The surface this nanobody covers is mostly a face of β-strands, where threonines lie beside a leucine, a proline and a few charged side chains. It belongs to a pyridoxamine 5'-phosphate oxidase family protein from Amycolatopsis. All structures and changes in binding described here are computed predictions, and none has been measured.

Target sequence: MPTRTLSHGECVRLIRSPQRFRPVLASIDGQDPVSLTCFVRDDGDLLVPAGADRALVRRAAGRTVTITVTQRNLHAPGGWTVTGIGLARPLAAAERPRGISADFGLGLRVEIARLTGAVEEG

Starting nanobody: QVQLQESGGGLEQAGDSLRLSCAASGLISSNDDAGWFRQAPGKEREFVAYIIWIGGVTYYTNSVKGRFTISRDNAKNTVYLQMNSLKPEDTAVYYCARITRNPTSLRPESFDYWGQGTQVTVSS

Predicted starting complex, target first:
């Protein structure tokens, strides 16, 4: 099955669609990765609600985060994986997403510096 | 069903290299993520390395970074762990594992299929 490397813009489009609130595998400051449920902004940045893992979220502020999002095709082979690196910082109140029931108070924004990815078309 | 079989374990001296293999048989998709875990005597099973099914994306626990490399050969349905610069603290039973969905964590309970383990012993 041929694979194709994805541009940054293609990666942003993939990770924010169709669901913007999705699980993301995250490695904070090079530590063992954990899964965090994140809201994906139009620009590709991630917003992490405080309720996920409060201790981990609090320690992540100011640190480098590596993220991975993967999607497998339903009922067919193939899919895609996107990997990124960014910097976590406290989420400002004005940045809280509208229409999402999760509590983003004391949450984080991961400012994405770069996304790369791969896709395998079935 | 799906069966995983590790091989390649043995007795090595510190500084040596060793390659572990994990062959999968049965009805299994090449879309599985794969991982290696290890368990030293008296300790809990710990994460070592993880490889995503596509894109060459890998994760390692800090103590093995730069020394261990996880890889996969989808044609042979086999996952490898190349272990270089072995240390006595690498002594453990090494287990391979597969997961068919996005993991909620890289803890052992997230993985669907496990091998029976292969012993690696590193003497000083």
């Amino acid at each position: 099955m041929p694979t194709r490397t994805l541009s940054h813009g293609e990666c942003v489009r993939l990770i924010r669609s169709p669901q913007r609130f999705r699980p993301v595998l995250a490695s904070i400051d090079g530590q063992d990765p954990v899964s965090l449920t994140c809201f994906v902004r139009d620009d590709g940045d991630l917003l992490v609600p405080a309720g996920a893992d409060r201790a981990l979220v609090r320690r992540a502020a100011g640190r480098t985060v590596t993220i991975t999002v993967t999607q497998r095709n339903l009922h067919a082979p193939g899919g895609w994986t996107v990997t990124g690196i960014g910097l976590a910082r406290p989420l400002a109140a004005a940045e809280r997403p509208r229409g999402i029931s999760a509590d983003f108070g004391l949450g984080l924004r991961v400012e994405i510096a770069r996304l790369t990815g791969a896709v395998e078309e079935g | 069903q799906v069966q995983l079989q590790e091989s390649g374990g043995g007795l090595e001296q510190a500084g040596d290299s060793l390659r572990l293999s994990c062959a999968a048989s049965g009805l299994i998709s090449s879309n599985d993520d794969a991982g290696w875990f290890r368990q030293a005597p008296g300790k809990e099973r710990e994460f070592v390395a993880y490889i995503i099914w596509i894109g060459g994306v890998t994760y390692y626990t800090n103590s093995v970074k730069g020394r261990f490399t996880i890889s996969r050969d989808n044609a042979k349905n086999t996952v490898y762990l190349q272990m270089n610069s072995l240390k006595p603290e690498d002594t453990a039973v090494y287990y391979c594992a597969r997961i068919t969905r996005n993991p909620t964590s890289l803890r052992p309970e997230s993985f669907d299929y496990w091998g029976q383990g292969t012993q690696v012993t590193v003497s000083s």

Residues are numbered sequentially along each chain, not by an antibody scheme. At the start, CDR2 supplies much of the interface: binder Trp53 lies against target Arg72, Gly78 and Gly79, binder Ile54 reaches the target strand from Ala118 to Glu120, and binder Tyr59 spreads over target Leu25, Pro33 and Thr68. Each round alters the best design so far, called the parent, and is compared with it.

Round 1 makes the replacement Ile52Leu in CDR2, and predicted binding is essentially unchanged. Isoleucine rests against target Thr68 and Thr81, whereas leucine retains only Thr68. Moving the branch point of this hydrophobic side chain appears to be tolerated, but it brings no advantage, and the parent keeps Ile52.

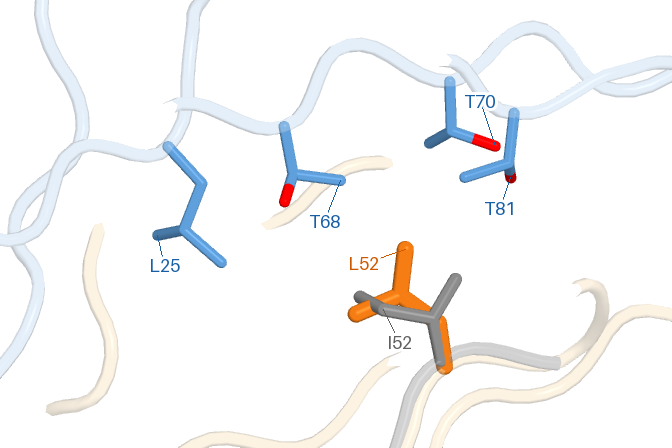
Ile52Leu beside target Leu25, Thr68, Thr70 and Thr81, with the old side chain in gray, the new one in orange and target residues in blue. Only one of the repeated predictions is pictured each time, with dashes for its possible hydrogen bonds; a bond that most other predictions lack is treated as absent in the text.

Round 2 combines Asn102Asp/Leu106Phe in CDR3, and the variant ranks lower. In the parent, Asn102 hydrogen-bonds to target Arg72 and the backbone of Thr70, while Leu106 touches target Pro33. The variant cannot be placed reliably on the target, so its contacts are unknown. Aspartate adds a charge and lacks the amide's hydrogen-bond donor, which might matter, but the effects of the two replacements cannot be separated. Neither is kept.

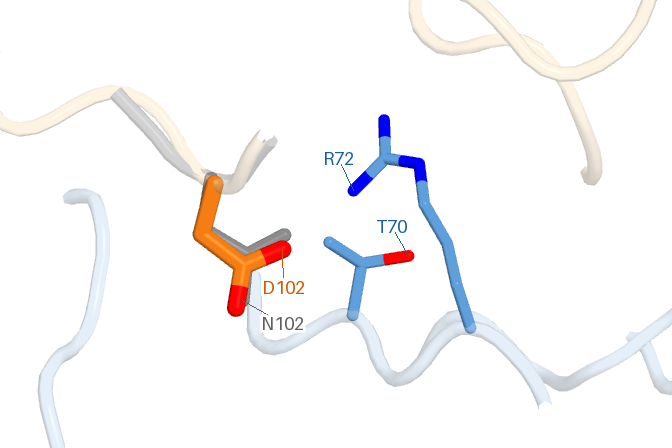
Asn102Asp near target Thr70 and Arg72, with the variant superimposed on the parent's pose.

In round 3, Ile99Val in CDR3 is expected to reduce affinity. Ile99 only grazes target Arg72, and the valine variant has no dependable binding geometry, so direct contacts do not explain the loss. The extra methyl group of isoleucine may help support the loop, and Ile99 stays.

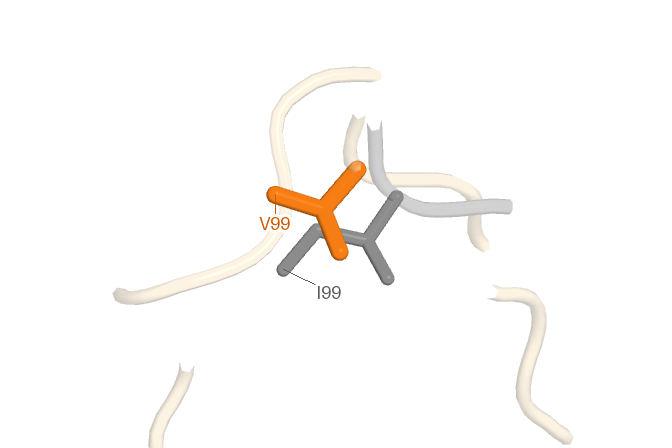
Ile99Val, with no target residue close enough to be drawn.

Round 4 pairs Trp53Tyr/Leu106Ala, in CDR2 and CDR3, and ranks about level with the parent. Trp53 hydrogen-bonds to target Thr70 and lies against Arg72, Gly78 and Gly79; tyrosine instead leans on target Glu120 and hydrogen-bonds to it. Ala106 still reaches target Pro33. Nearby, binder Ile54 exchanges target Thr3 and Val119 for Gly78, Gly79 and Trp80, and binder Asn102 loses its bond to the target Thr70 backbone. Gains and losses seem to balance, and the parent stands.

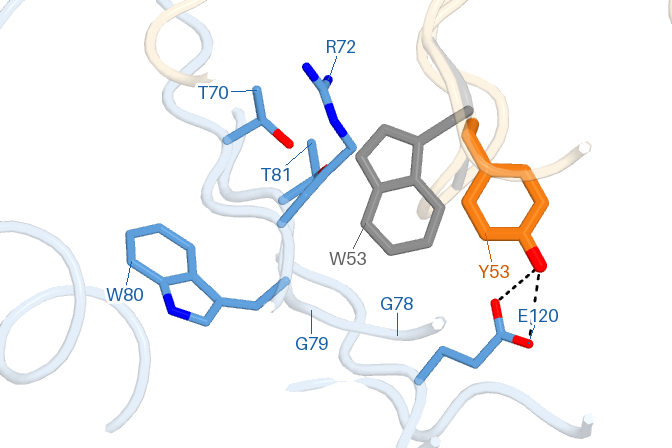
Trp53Tyr among target Thr70, Arg72, Gly78 to Thr81 and Glu120.

With Pro103Glu in CDR3, round 5 gives a design predicted to bind worse. The proline makes only marginal contact with target Ser35, and no trustworthy arrangement emerges for the glutamate. The cause could be an altered loop shape or a poorly accommodated charge, but the contacts do not settle it. The replacement is dropped.

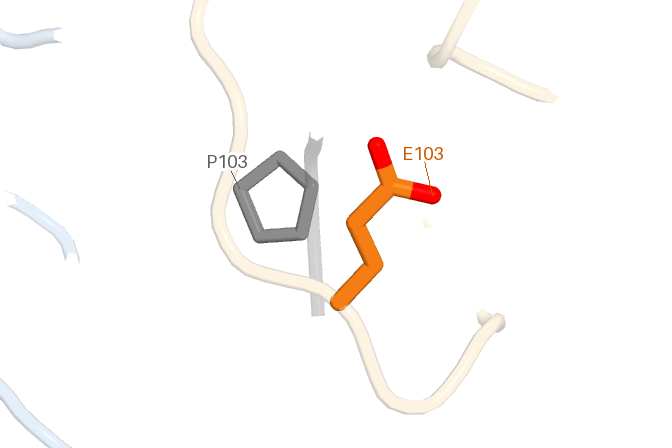
Pro103Glu overlaid on the parent's pose, with no target residue near enough to show.

Round 6 tests Asn102Arg, which is expected to hurt binding. It removes the asparagine that bonds to target Thr70 and Arg72, and the position of the new side chain is uncertain. A long, positively charged residue may be unwelcome so close to target Arg72. The starting design remains the parent.

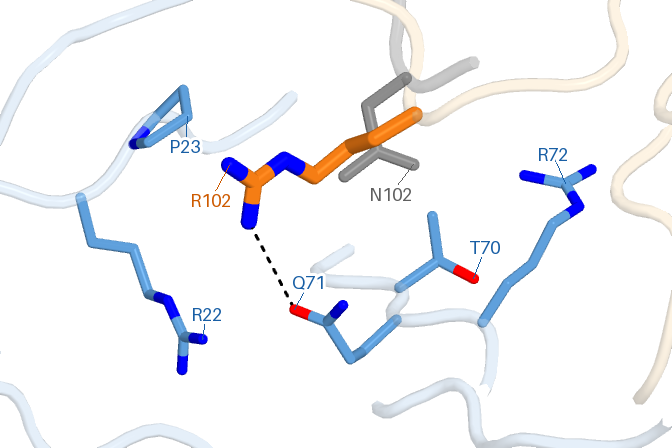
Asn102Arg with target Arg22, Pro23, Thr70, Gln71 and Arg72.

Tyr59Leu/Thr100Ile, spanning CDR2 and CDR3 in round 7, ranks lower. Tyr59 contacts target Leu25, Ser27, Pro33, Thr66 and Thr68 and hydrogen-bonds to Thr68, while Thr100 merely brushes target Arg72. The variant yields no reliable complex and is discarded. Leucine has neither the broad ring nor the hydroxyl of tyrosine, making position 59 the likelier cause, although the pair does not isolate it.

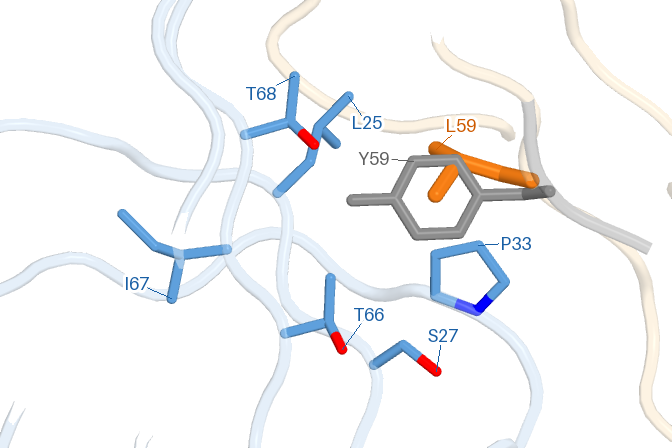
Tyr59Leu against target Leu25, Ser27, Pro33 and Thr66 to Thr68.

Round 8 introduces Ile54Leu/Leu106Phe, and the design is predicted to bind better. In CDR2, Leu54 keeps the isoleucine's contacts with target Ala118, Val119 and Glu120, trades packing against Thr3 and Thr81 for Trp80, and forms a backbone hydrogen bond to Thr81. In CDR3, Phe106 covers target Leu25 as well as Pro33, a nonpolar patch that plausibly suits the larger ring. Binder Ile52 loses touch with target Thr81. Either replacement or both could account for the gain, and both enter the new parent.

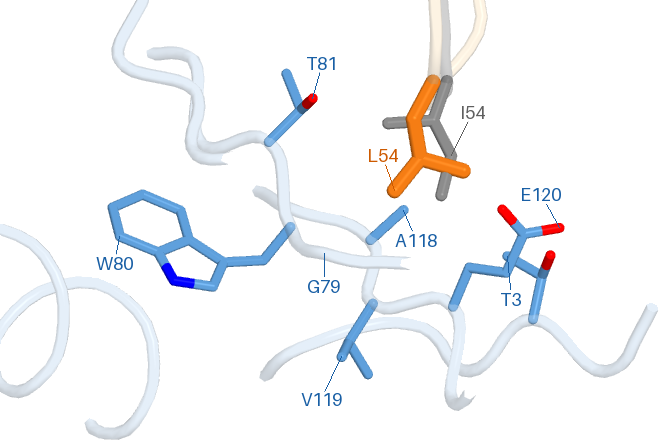
Ile54Leu with target Thr3, Gly79 to Thr81 and Ala118 to Glu120.

In round 9, Val57Leu in CDR2 is expected to reduce affinity. Valine touches target Thr83, and the longer leucine reaches Thr68 too, but binder Ile52 and Tyr59 both lose their packing against that same Thr68. The added contact therefore seems to come from crowding out well-placed neighbours. Val57 is retained.

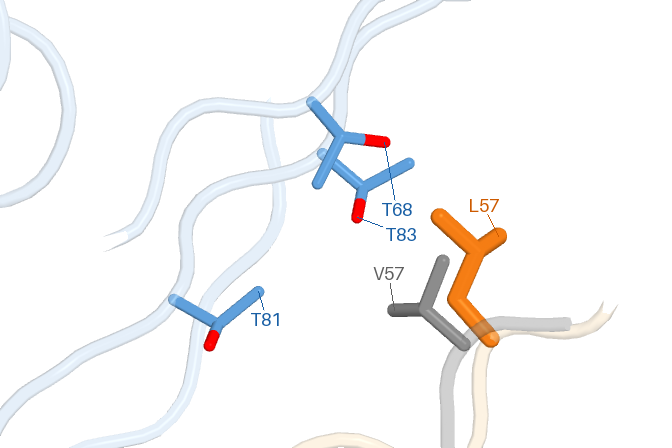
Val57Leu beside target Thr68, Thr81 and Thr83.

Round 10 makes the single replacement Tyr59Thr and ranks far lower. The parent's tyrosine spans target Leu25, Ser27, Pro33 and Thr68 and hydrogen-bonds to Thr68, whereas the variant finds no convincing fit. Threonine also has a hydroxyl but is probably too short to bridge these strands. Together with round 7, this argues for the size and reach of Tyr59, which stays.

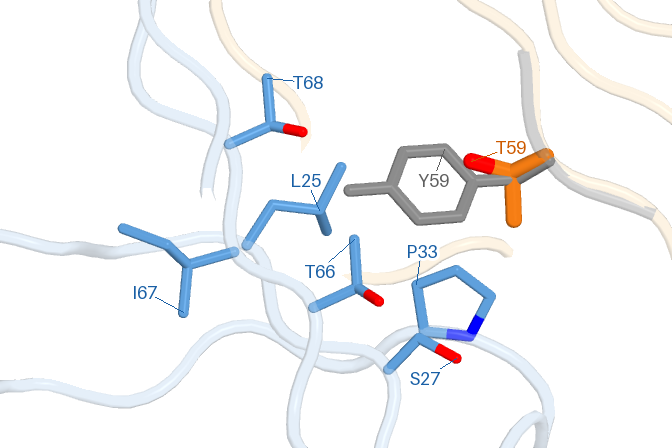
Tyr59Thr laid onto the parent's pose, near target Leu25, Ser27, Pro33 and Thr66 to Thr68.

The CDR3 pair Thr104Ser/Phe106Asp in round 11 is predicted to bind far worse. Thr104 has only a glancing contact with target Ser35, but Phe106 sits on target Leu25 and Pro33. Although the variant's contacts cannot be assigned, a carboxylate on that nonpolar patch would give up water with little in return. This is a plausible explanation, without excluding a role for Ser104, and the pair is rejected.

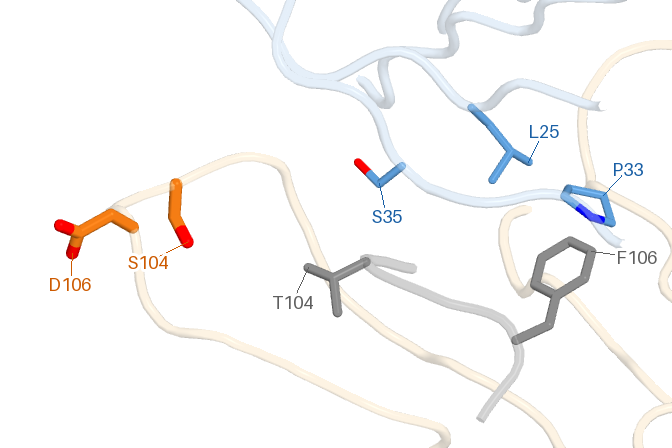
Thr104Ser/Phe106Asp superimposed on the parent's pose, with target Leu25, Pro33 and Ser35.

Round 12 alters CDR2 with Ile52Asn/Leu54Phe, which is expected to hurt binding greatly. In the parent, Ile52 meets target Thr68, and Leu54 fits against target Trp80 and Ala118 to Glu120, its backbone bonded to Thr81. No reliable placement is found for the variant. Polarity at 52, a rigid ring at 54, or both may disturb this packing, and neither replacement is adopted.

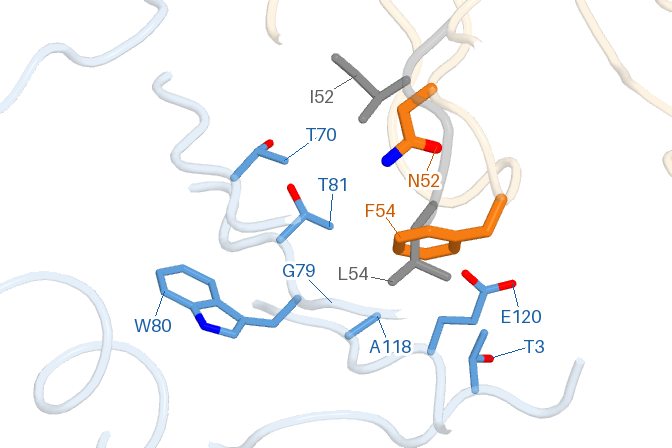
Ile52Asn/Leu54Phe among target Thr3, Thr70, Gly79 to Thr81, Ala118 and Glu120.

In round 13, Leu54Ile/Arg101Gln ranks far lower. It withdraws the leucine that contacts target Trp80 and bonds through its backbone to Thr81, along with a CDR3 arginine that only skims target Arg72. The new geometry is unresolved. Since isoleucine was accommodated in the starting design, the contacts do not readily explain so large a drop, and Arg101 may have an indirect role. The parent is unchanged.

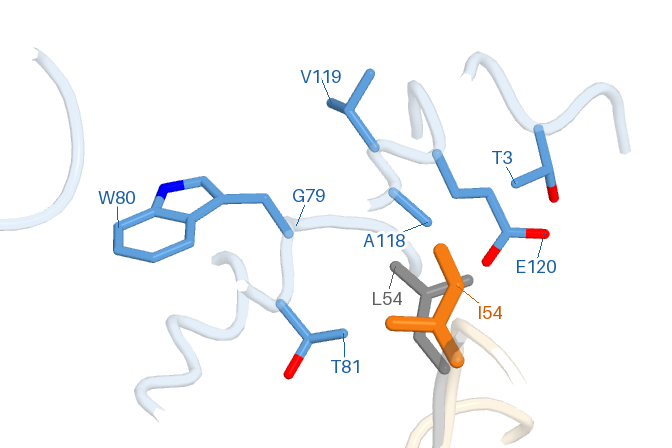
Leu54Ile with target Thr3, Gly79 to Thr81 and Ala118 to Glu120.

Round 14 tests Asn102Phe, which is expected to enhance affinity. The asparagine's hydrogen bonds to target Thr70 and Arg72 give way to ring packing against Pro23, Val24, Leu25 and Thr70. Elsewhere, binder Phe47 gains contact with target Pro33, Val57 with target Thr68, and Pro103 with target Leu25. The original hydrogen bonds are thus dispensable in the model. Given the aspartate and arginine variants, position 102 appears to favor an uncharged side chain that can cover nonpolar surface. Phe102 is carried forward.

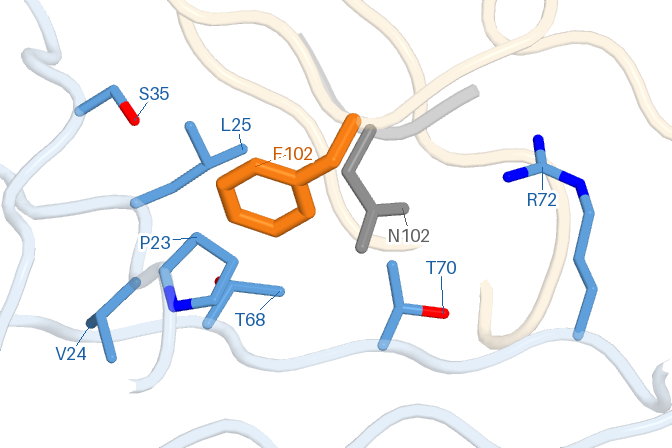
Asn102Phe beside target Pro23 to Leu25, Ser35, Thr68, Thr70 and Arg72.

Round 15 applies Pro103Tyr/Thr104Pro, and the design is predicted to bind far better. Previously, Pro103 lay on target Leu25 with a backbone hydrogen bond to Ser35, which Thr104 scarcely reached. Now Tyr103 rests on target Pro23, and Pro104 nestles against target Pro23, Leu25 and Thr70. Binder Tyr50 gains contact with target Leu25, and binder Tyr59 bonds to that leucine's backbone. The salt bridge with target Arg72 passes from binder Asp33 to binder Asp32, while binder Thr61 loses its hydrogen bond to target Asp32 and Phe102 leaves target Pro23.

Shifting the proline along by one position may reshape CDR3 to fit the nonpolar patch more closely. The credit nevertheless belongs to the pair, and both replacements join the parent.

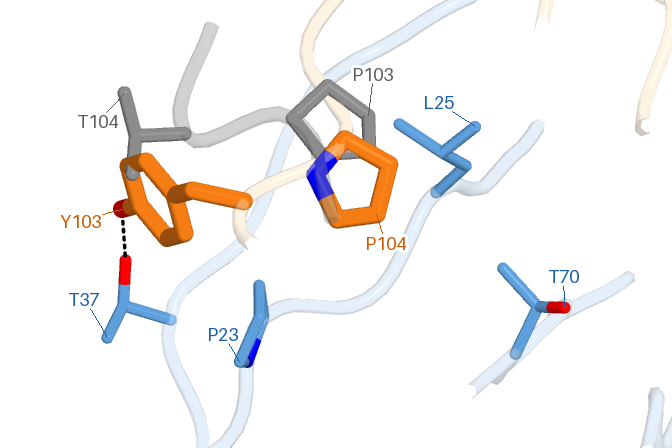
Pro103Tyr/Thr104Pro with target Pro23, Leu25, Thr37 and Thr70, the old binder laid onto the new pose.

Ile99Gly/Ser105Gly, in round 16, leaves expected affinity about the same. Position 99 loses its faint contact with target Arg72, and position 105 remains at the fringe of target Leu25 and Ser35. Target Arg72 also loses its salt bridge with binder Asp32 and its bond to the backbone of binder Arg101, and binder Phe102 parts from target Leu74. The contacts do not explain why these losses cost so little. The result also suggests that any loop support from Ile99, proposed in round 3, depends on the surrounding sequence. The parent is retained.

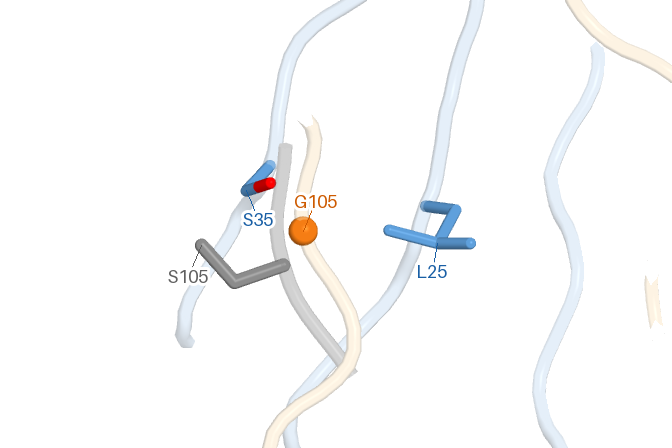
Ser105Gly near target Leu25 and Ser35.

Round 17 exchanges aromatic residues with Trp53Tyr/Tyr103Trp and ranks far lower. The parent's Trp53 bonds to target Thr70 and covers Arg72, Gly78 and Gly79, while Tyr103 lies on target Pro23; the variant has no well-defined binding mode. Tyr53 was tolerated alongside Ala106 in round 4, which casts some suspicion on the bulkier Trp103. However, CDR3 has since changed, so either replacement could be responsible, and neither is kept.

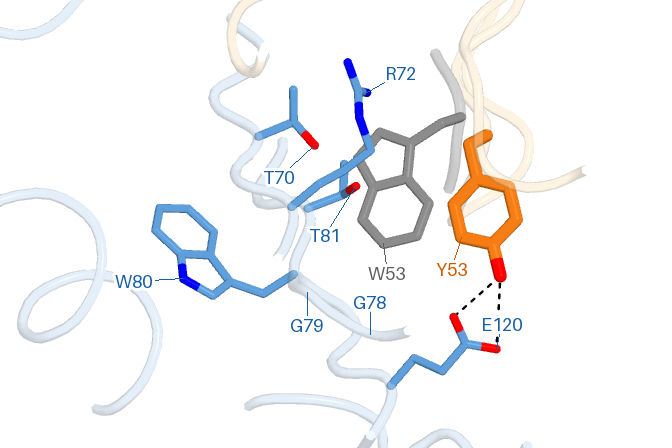
Trp53Tyr with target Thr70, Arg72, Gly78 to Thr81 and Glu120.

The best design overall is that of round 15, carrying Ile54Leu/Asn102Phe/Pro103Tyr/Thr104Pro/Leu106Phe. It is predicted to bind far better than the starting nanobody, and its interface is modelled with confidence.

Final nanobody: QVQLQESGGGLEQAGDSLRLSCAASGLISSNDDAGWFRQAPGKEREFVAYIIWLGGVTYYTNSVKGRFTISRDNAKNTVYLQMNSLKPEDTAVYYCARITRFYPSFRPESFDYWGQGTQVTVSS

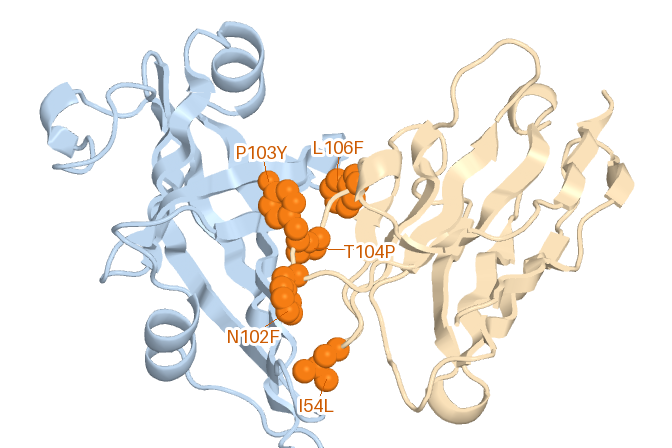
The whole final complex, with the target in pale blue, the binder in pale orange and the side chains that differ from the start as orange spheres.

Against this target, the predictions favor a CDR3 that lays aromatic and proline rings over exposed nonpolar surface. In the final model, Phe102 meets target Leu74, Tyr103 meets target Pro23, Pro104 covers target Pro23, Leu25 and Thr70, and Phe106 covers target Leu25 and Pro33 to Ser35. In CDR2, they favor tyrosine at 59 for its combined packing and hydrogen bonding around target Leu25 and Thr68, with tryptophan retained at 53 and aliphatic side chains of fitting size nearby: isoleucine or leucine at 52, leucine at 54 and valine at 57. Polar contacts complete the site, as binder Asp32 and the backbone at 100 and 101 engage target Arg72, and framework Asn62 and Lys65 bond to target Asp32 and Gly30, respectively.

The predictions argue against shrinking Tyr59, enlarging Val57, or placing arginine at 102 or glutamate at 103. With less certainty, because the evidence comes from paired replacements, they also disfavor aspartate at 102 or 106, asparagine at 52, phenylalanine at 54, glutamine at 101 and tryptophan at 103.